Scientist: The target is NblA, a cyanobacterial phycobilisome degradation protein: MMKQIEINSPVQKVLRSKLMEIPNQLTMEQEFKLRVFKEQVKNLNQNQAQECLIELFRQMMVKDNLYKHLLKNI

The starting binder is a nanobody: QVQLVESGGGMVQPGGSLRLSCAASGFKFSSAVMSWVRRAPGKGPEWVSTISSNNDSTNYADSVKGRFTISRDNAKNTLYLQMNSLKPEDTALYYCAALDIRRIILHWGQGTQVTVSS

Structure prediction before any mutation:
């Protein structure tokens, strides 16, 4: 069930600020995985790189859908 | 279920050689870019080498260039690392990693220990 919350209340501004801050940094293990991913993608041919980019975009949209779903249920 | 199983590690004296293997299953190995990475005691992880899916491109970290050779056998679903002229600073846990471009998933093995000491 979604409650109506007044936009721009002091509480709402604090909540939005904290949400924008928390997901901004990668962990040490994620930074390492990103470094290895970088080296691996350098070795993709053009067709493989295009396939990789399309799949990344798809996964980003799927994650966006998940976040929208979770926010609706708050 | 994706599995990457490293083997071939052990103890060796400086100047010695070892050959690591990584047996892969649960994904299309012939389509995956493969890497070796290592983690020395008390240090952060280090990328070692990467090989393209069709063996036409290999890259090495400067610290191992000329001493290590990455290779693969797509018929056997196996990745290799030939390590020559080993130094004490090569002591580390060595992992293989696979990029599955169809799912954008980076898979890792459990690692095999290499210890180079006099």
């Amino acid at each position: 069930m979604m409650k109506q919350i007044e936009i721009n209340s002091p509480v709402q501004k604090v909540l939005r600020s904290k949400l924008m801050e928390i997901p901004n940094q990668l962990t040490m293990e994620q930074e390492f995985k990103l470094r290895v991913f970088k080296e691996q993608v350098k070795n993709l041919n053009q067709n493989q790189a295009q396939e990789c980019l399309i799949e990344l975009f798809r996964q980003m949209m799927v994650k966006d859908n998940l976040y929208k779903h979770l926010l609706k249920n708050i | 279920q994706v599995q990457l199983v490293e083997s071939g590690g052990g103890m060796v004296q400086p100047g010695g050689s070892l050959r690591l293997s990584c047996a892969a299953s649960g994904f299309k190995f012939s389509s995956a870019v493969m890497s070796w990475v290592r983690r020395a005691p008390g240090k952060g992880p280090e990328w070692v080498s990467t090989i393209s899916s069709n063996n036409d491109s290999t890259n090495y970290a400067d610290s191992v260039k000329g001493r290590f050779t990455i290779s693969r056998d797509n018929a056997k679903n196996t990745l290799y690392l030939q390590m020559n002229s080993l130094k004490p600073e090569d002591t580390a846990l060595y992992y293989c990693a696979a990029l599955d471009i169809r799912r954008i998933i980076l898979h890792w093995g459990q690692g095999t220990q290499v210890t180079v000491s006099s």

How does it sit, with each chain numbered sequentially?

Colleague: Every structure and outcome here comes from a prediction model, with nothing measured. The binder's framework covers target F32 and forms a salt bridge with target E29. CDR1 and CDR2 meet the target's polar Q40, N43 and Q48, while CDR3 lies against its hydrophobic F37, C52 and L56.

Scientist: Would I104Y in CDR3 count as an affinity-maturing mutation?

Colleague: No, it erodes predicted affinity. The isoleucine rests against target F37, C52, E55 and L56, and with tyrosine the model finds no reliable pose. The ring is probably too bulky for that patch.

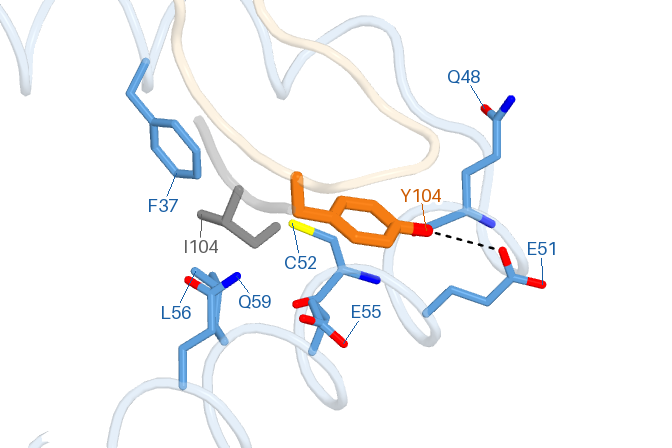
I104Y near target F37, C52, E55 and L56, with the old side chain gray, the new one orange and target residues blue. In every panel, a dashed line is a polar contact in that particular model; the discussion ignores those that don't recur across predictions.

Scientist: Weaker or stronger: the binder with L99T?

Colleague: Weaker, by prediction. This CDR3 leucine contacts target F37 and Q40, and its backbone hydrogen-bonds to Q40. The threonine design has no dependable placement, perhaps because a shorter, more polar side chain covers F37 poorly.

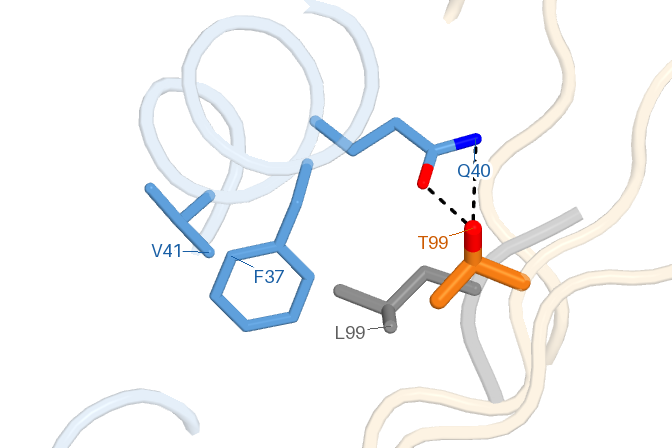
L99T beside target F37, Q40 and V41.

Scientist: What verdict would you give R102P?

Colleague: Favourable; predicted binding goes up, and this becomes the baseline. Both arginine and proline only graze target E51 and E55. Binder A97 loses its backbone hydrogen bond to target Q40, and binder I101 leaves target L44, so the contacts don't explain the gain. Proline may stiffen CDR3 in a useful shape.

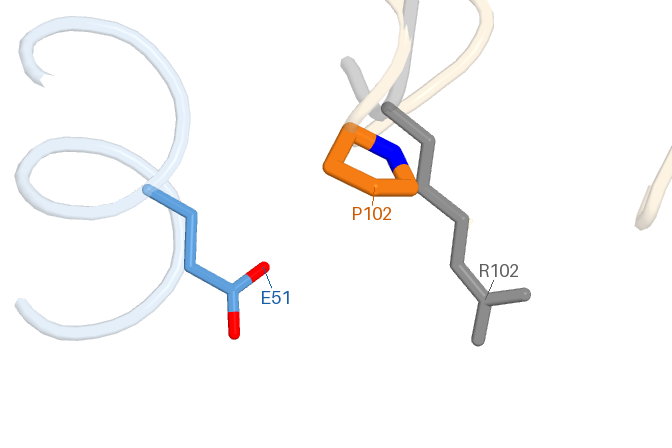
R102P beside target E51.

Scientist: Which direction does binding move with P102N/R103D?

Colleague: Downward, in the model. The baseline's R103 backbone hydrogen-bonds to target Q59, whereas this design cannot be placed with confidence. Aspartate might be repelled by target E51 and E55, or losing proline might loosen the loop; the two effects can't be separated.

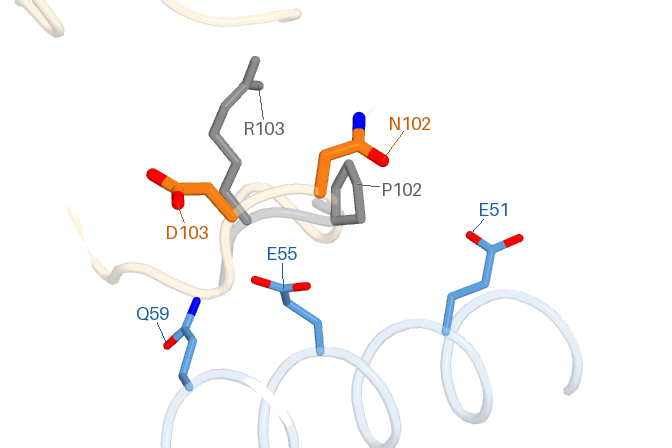
P102N/R103D near target E51, E55 and Q59.

Scientist: What's the effect of N54D/L106Q?

Colleague: Positive, with a large predicted gain, and both mutations join the baseline. In CDR3, leucine's contact with target V36 gives way to glutamine hydrogen bonds with target Q40 and the K33 backbone, although binder V33 loses its backbone bond to Q40. Position 54 in CDR2 makes no consistent contact either way. The new bonds are a plausible cause, but neither mutation appears alone.

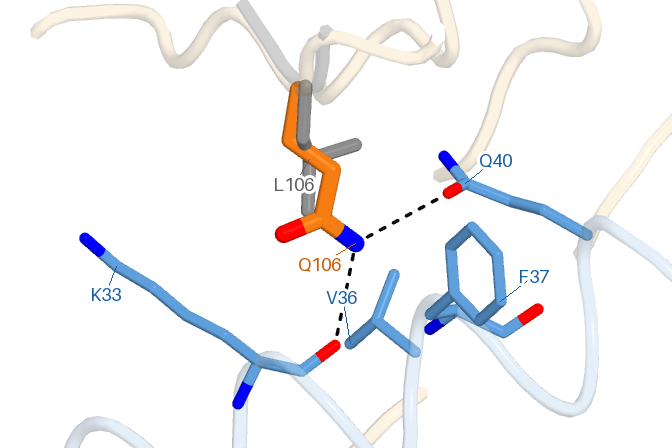
L106Q among target K33, V36, F37 and Q40.

Scientist: Does Q106Y mature affinity?

Colleague: No, predicted affinity falls sharply, and no trustworthy pose emerges. Glutamine's amide can bond to both target Q40 and the K33 backbone, an arrangement that a large, rigid ring probably cannot reproduce.

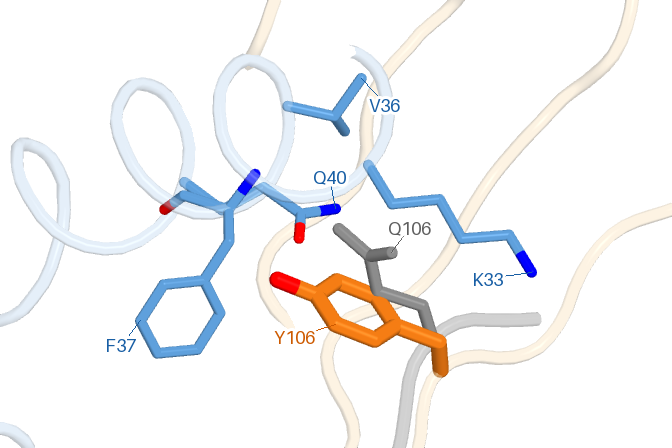
Q106Y among target K33, V36, F37 and Q40.

Scientist: Is the binder weaker or stronger with T50L in CDR2?

Colleague: Much weaker, the model predicts. Threonine nestles against target E39, Q40 and N43, while leucine keeps only the latter two. Binder S35 and S53 lose their hydrogen bonds to target Q40 and Q48, and binder S52 comes off target N43. The larger side chain seems to disturb the surrounding polar contacts.

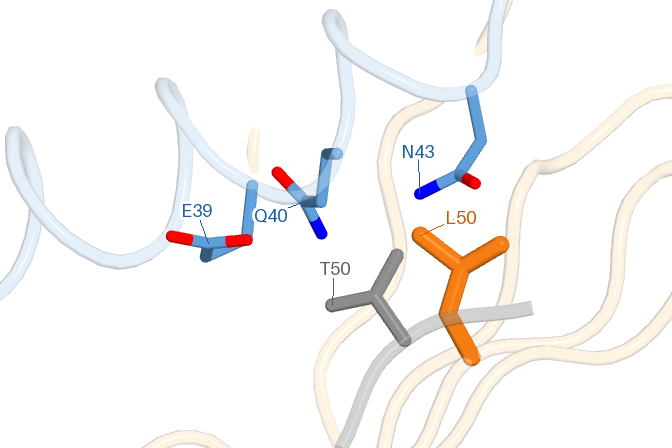
T50L beside target E39, Q40 and N43.

Scientist: How would you judge L99S?

Colleague: Very unfavourable; computed binding drops steeply. Leucine lies against target F37 and Q40, but serine leaves the pose uncertain. As with threonine, lost hydrophobic surface is the likely cause.

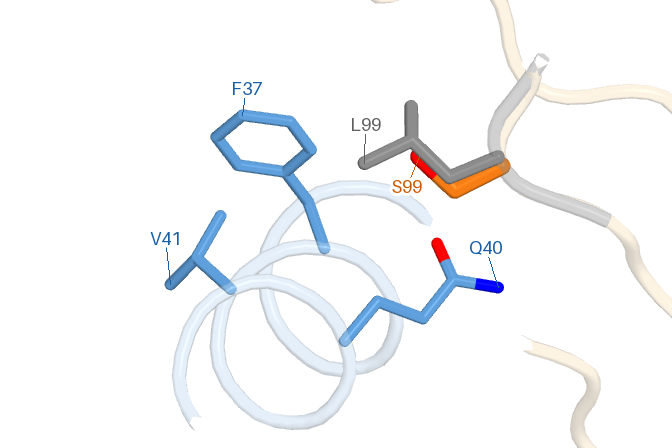
L99S beside target F37, Q40 and V41.

Scientist: Which way does binding go with T50Y?

Colleague: Far downward, by prediction. Tyrosine keeps contact with target E39 and hydrogen-bonds to N43, but gives up Q40. Binder S35, S52 and S53 lose the same contacts as with leucine, which suggests there is little room here, whatever the polarity.

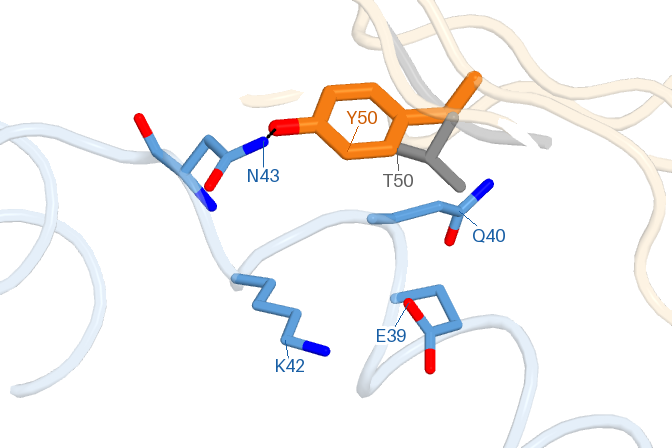
T50Y near target E39, Q40, K42 and N43.

Scientist: Briefly, what's the effect of V33W/S57N?

Colleague: Strongly negative, as modelled. In CDR1, valine touches target Q40, and tryptophan adds N43 and L44. In CDR2, however, asparagine only brushes target N43, to which serine hydrogen-bonds. Binder T50 and S52 also lose N43, and binder S53 loses its bond to target Q48. Crowding by tryptophan is plausible, though either mutation could be responsible.

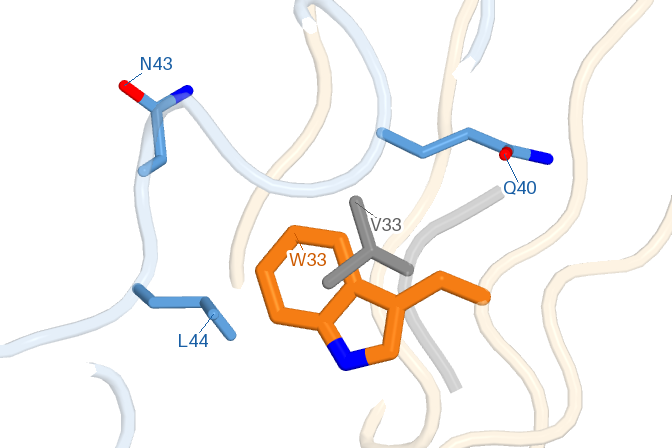
V33W beside target Q40, N43 and L44.

Scientist: Would you call P102K affinity-maturing?

Colleague: No, predicted affinity stays flat, so proline remains. Lysine, like proline, scarcely meets target E55, and binder I104 loses contact with target F37. Since flexible lysine does about as well, rigidity alone is a doubtful explanation for proline's earlier gain.

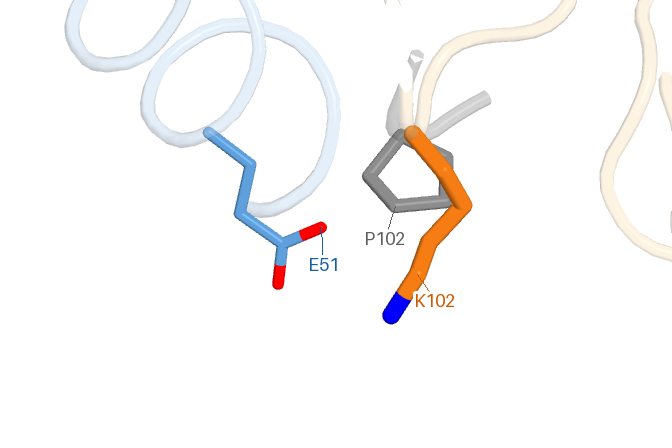
P102K beside target E51.

Scientist: Weaker or stronger with I104V?

Colleague: Stronger in the prediction, making this the baseline. Valine keeps isoleucine's contacts with target F37, C52, E55 and L56. Binder I101 now reaches target C52, while binder V37 loses target V36. Given the tyrosine result, a compact side chain may let CDR3 settle more snugly.

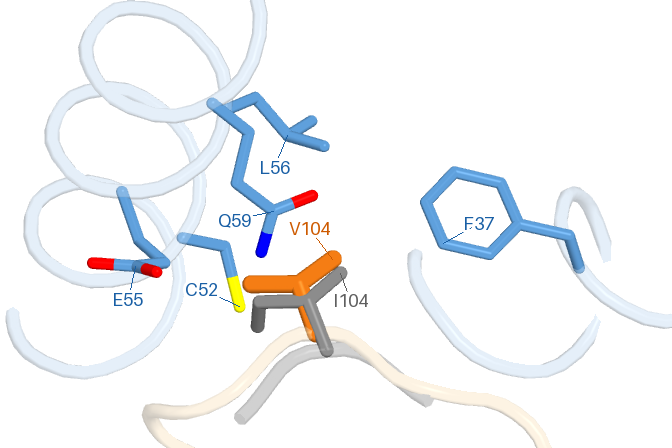
I104V among target F37, C52, E55 and L56.

Scientist: What's your verdict on L99V?

Colleague: Unfavourable; expected binding goes down. Valine still touches target F37 and Q40. Binder I101 loses target Q48, though binder V33 and V37 gain target L44 and V36, respectively. Taken with threonine and serine, this suggests that leucine's reach matters as well as its hydrophobicity.

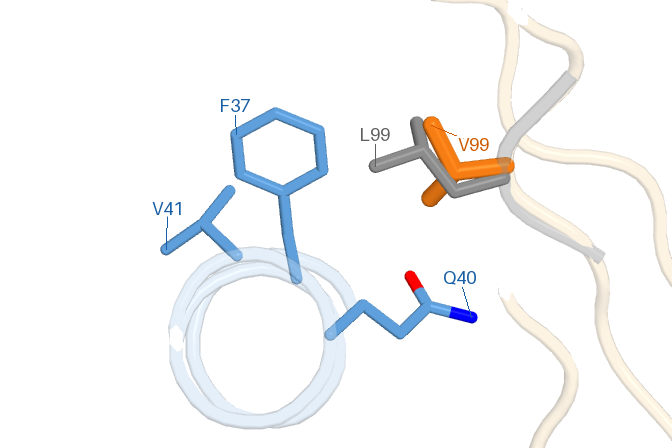
L99V beside target F37, Q40 and V41.

Scientist: Where does binding move with S57R?

Colleague: Nowhere; it is predicted to stay flat, and serine is kept. Arginine trades the hydrogen bond to target N43 for packing there and a bond to the target's K42 backbone. Binder V37 gains target V36, while binder T50 loses target E39. The exchanges appear to cancel.

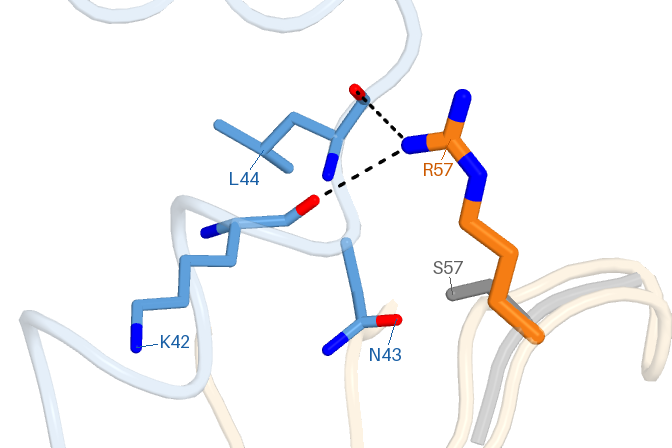
S57R near target K42, N43 and L44.

Scientist: And the effect of V33A/I101V?

Colleague: Neutral, as computed, so the baseline stands. Alanine keeps target Q40 but loses N43, and valine in CDR3 touches target Q48 and C52 just as isoleucine does. Binder V37 gains target V36, and the binder's A97 backbone bonds to target Q40, possibly offsetting the trimmed side chains.

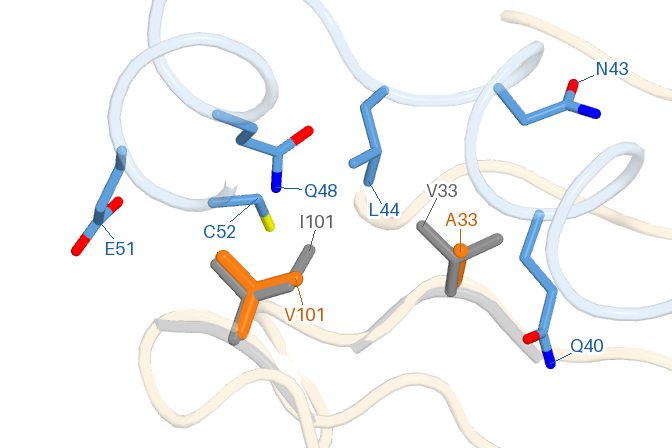
V33A/I101V near target Q40, N43, Q48 and C52.

Scientist: Is A97S an affinity-maturing mutation?

Colleague: No, modelled affinity is about the same, and alanine stays. Serine turns this CDR3 position's glancing contact with target Q40 into a hydrogen bond, and binder V37 gains target V36. Binder S35 and Q106 already bond to Q40, so another partner may add little.

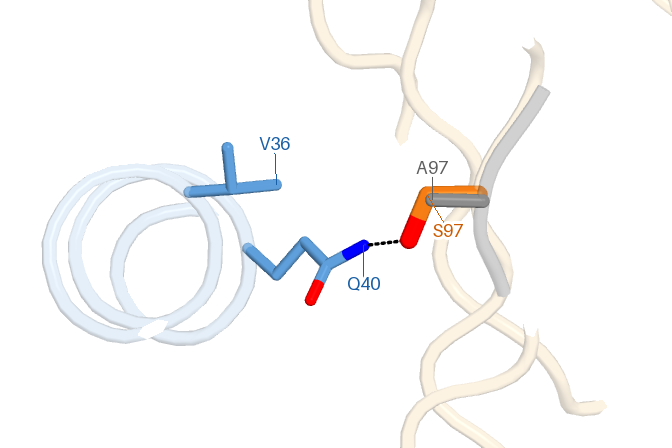
A97S beside target V36 and Q40.

Scientist: Which design is best overall?

Colleague: The one carrying N54D/R102P/I104V/L106Q, which has a confidently modelled interface and is predicted to bind far better than the start: QVQLVESGGGMVQPGGSLRLSCAASGFKFSSAVMSWVRRAPGKGPEWVSTISSDNDSTNYADSVKGRFTISRDNAKNTLYLQMNSLKPEDTALYYCAALDIPRVIQHWGQGTQVTVSS

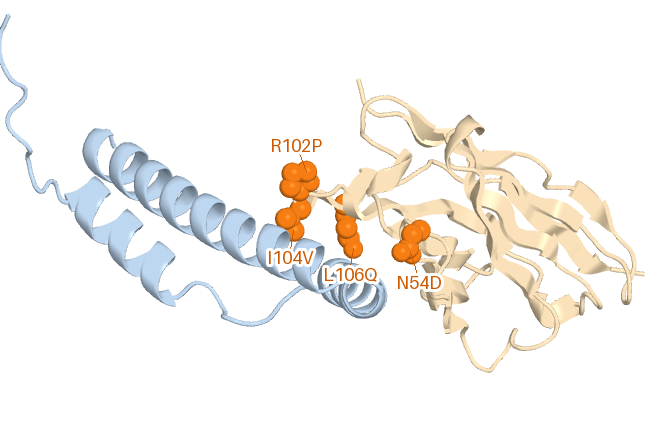
The whole final complex, with the target pale blue, the binder pale orange and side chains that differ from the start as orange spheres.

Scientist: So what does this target want from a binder?

Colleague: The predictions favour polar partners around target Q40, N43 and Q48, flanked by close hydrophobic packing. On the binder, that means glutamine at 106, a small residue such as threonine at 50, and hydrogen-bonding serines at 35 and 53. CDR3 does best with leucine at 99 and compact valine at 104, both against target F37. Binder V37, P45 and W108 cover target F32, and binder R39 pairs with target E29, though no mutation tests those roles.

Binder positions 57, 97 and 102 tolerate some change. The predictions argue against bulk at 50, tyrosine at 104 or 106, shorter side chains at 99, and the pairs V33W/S57N and P102N/R103D.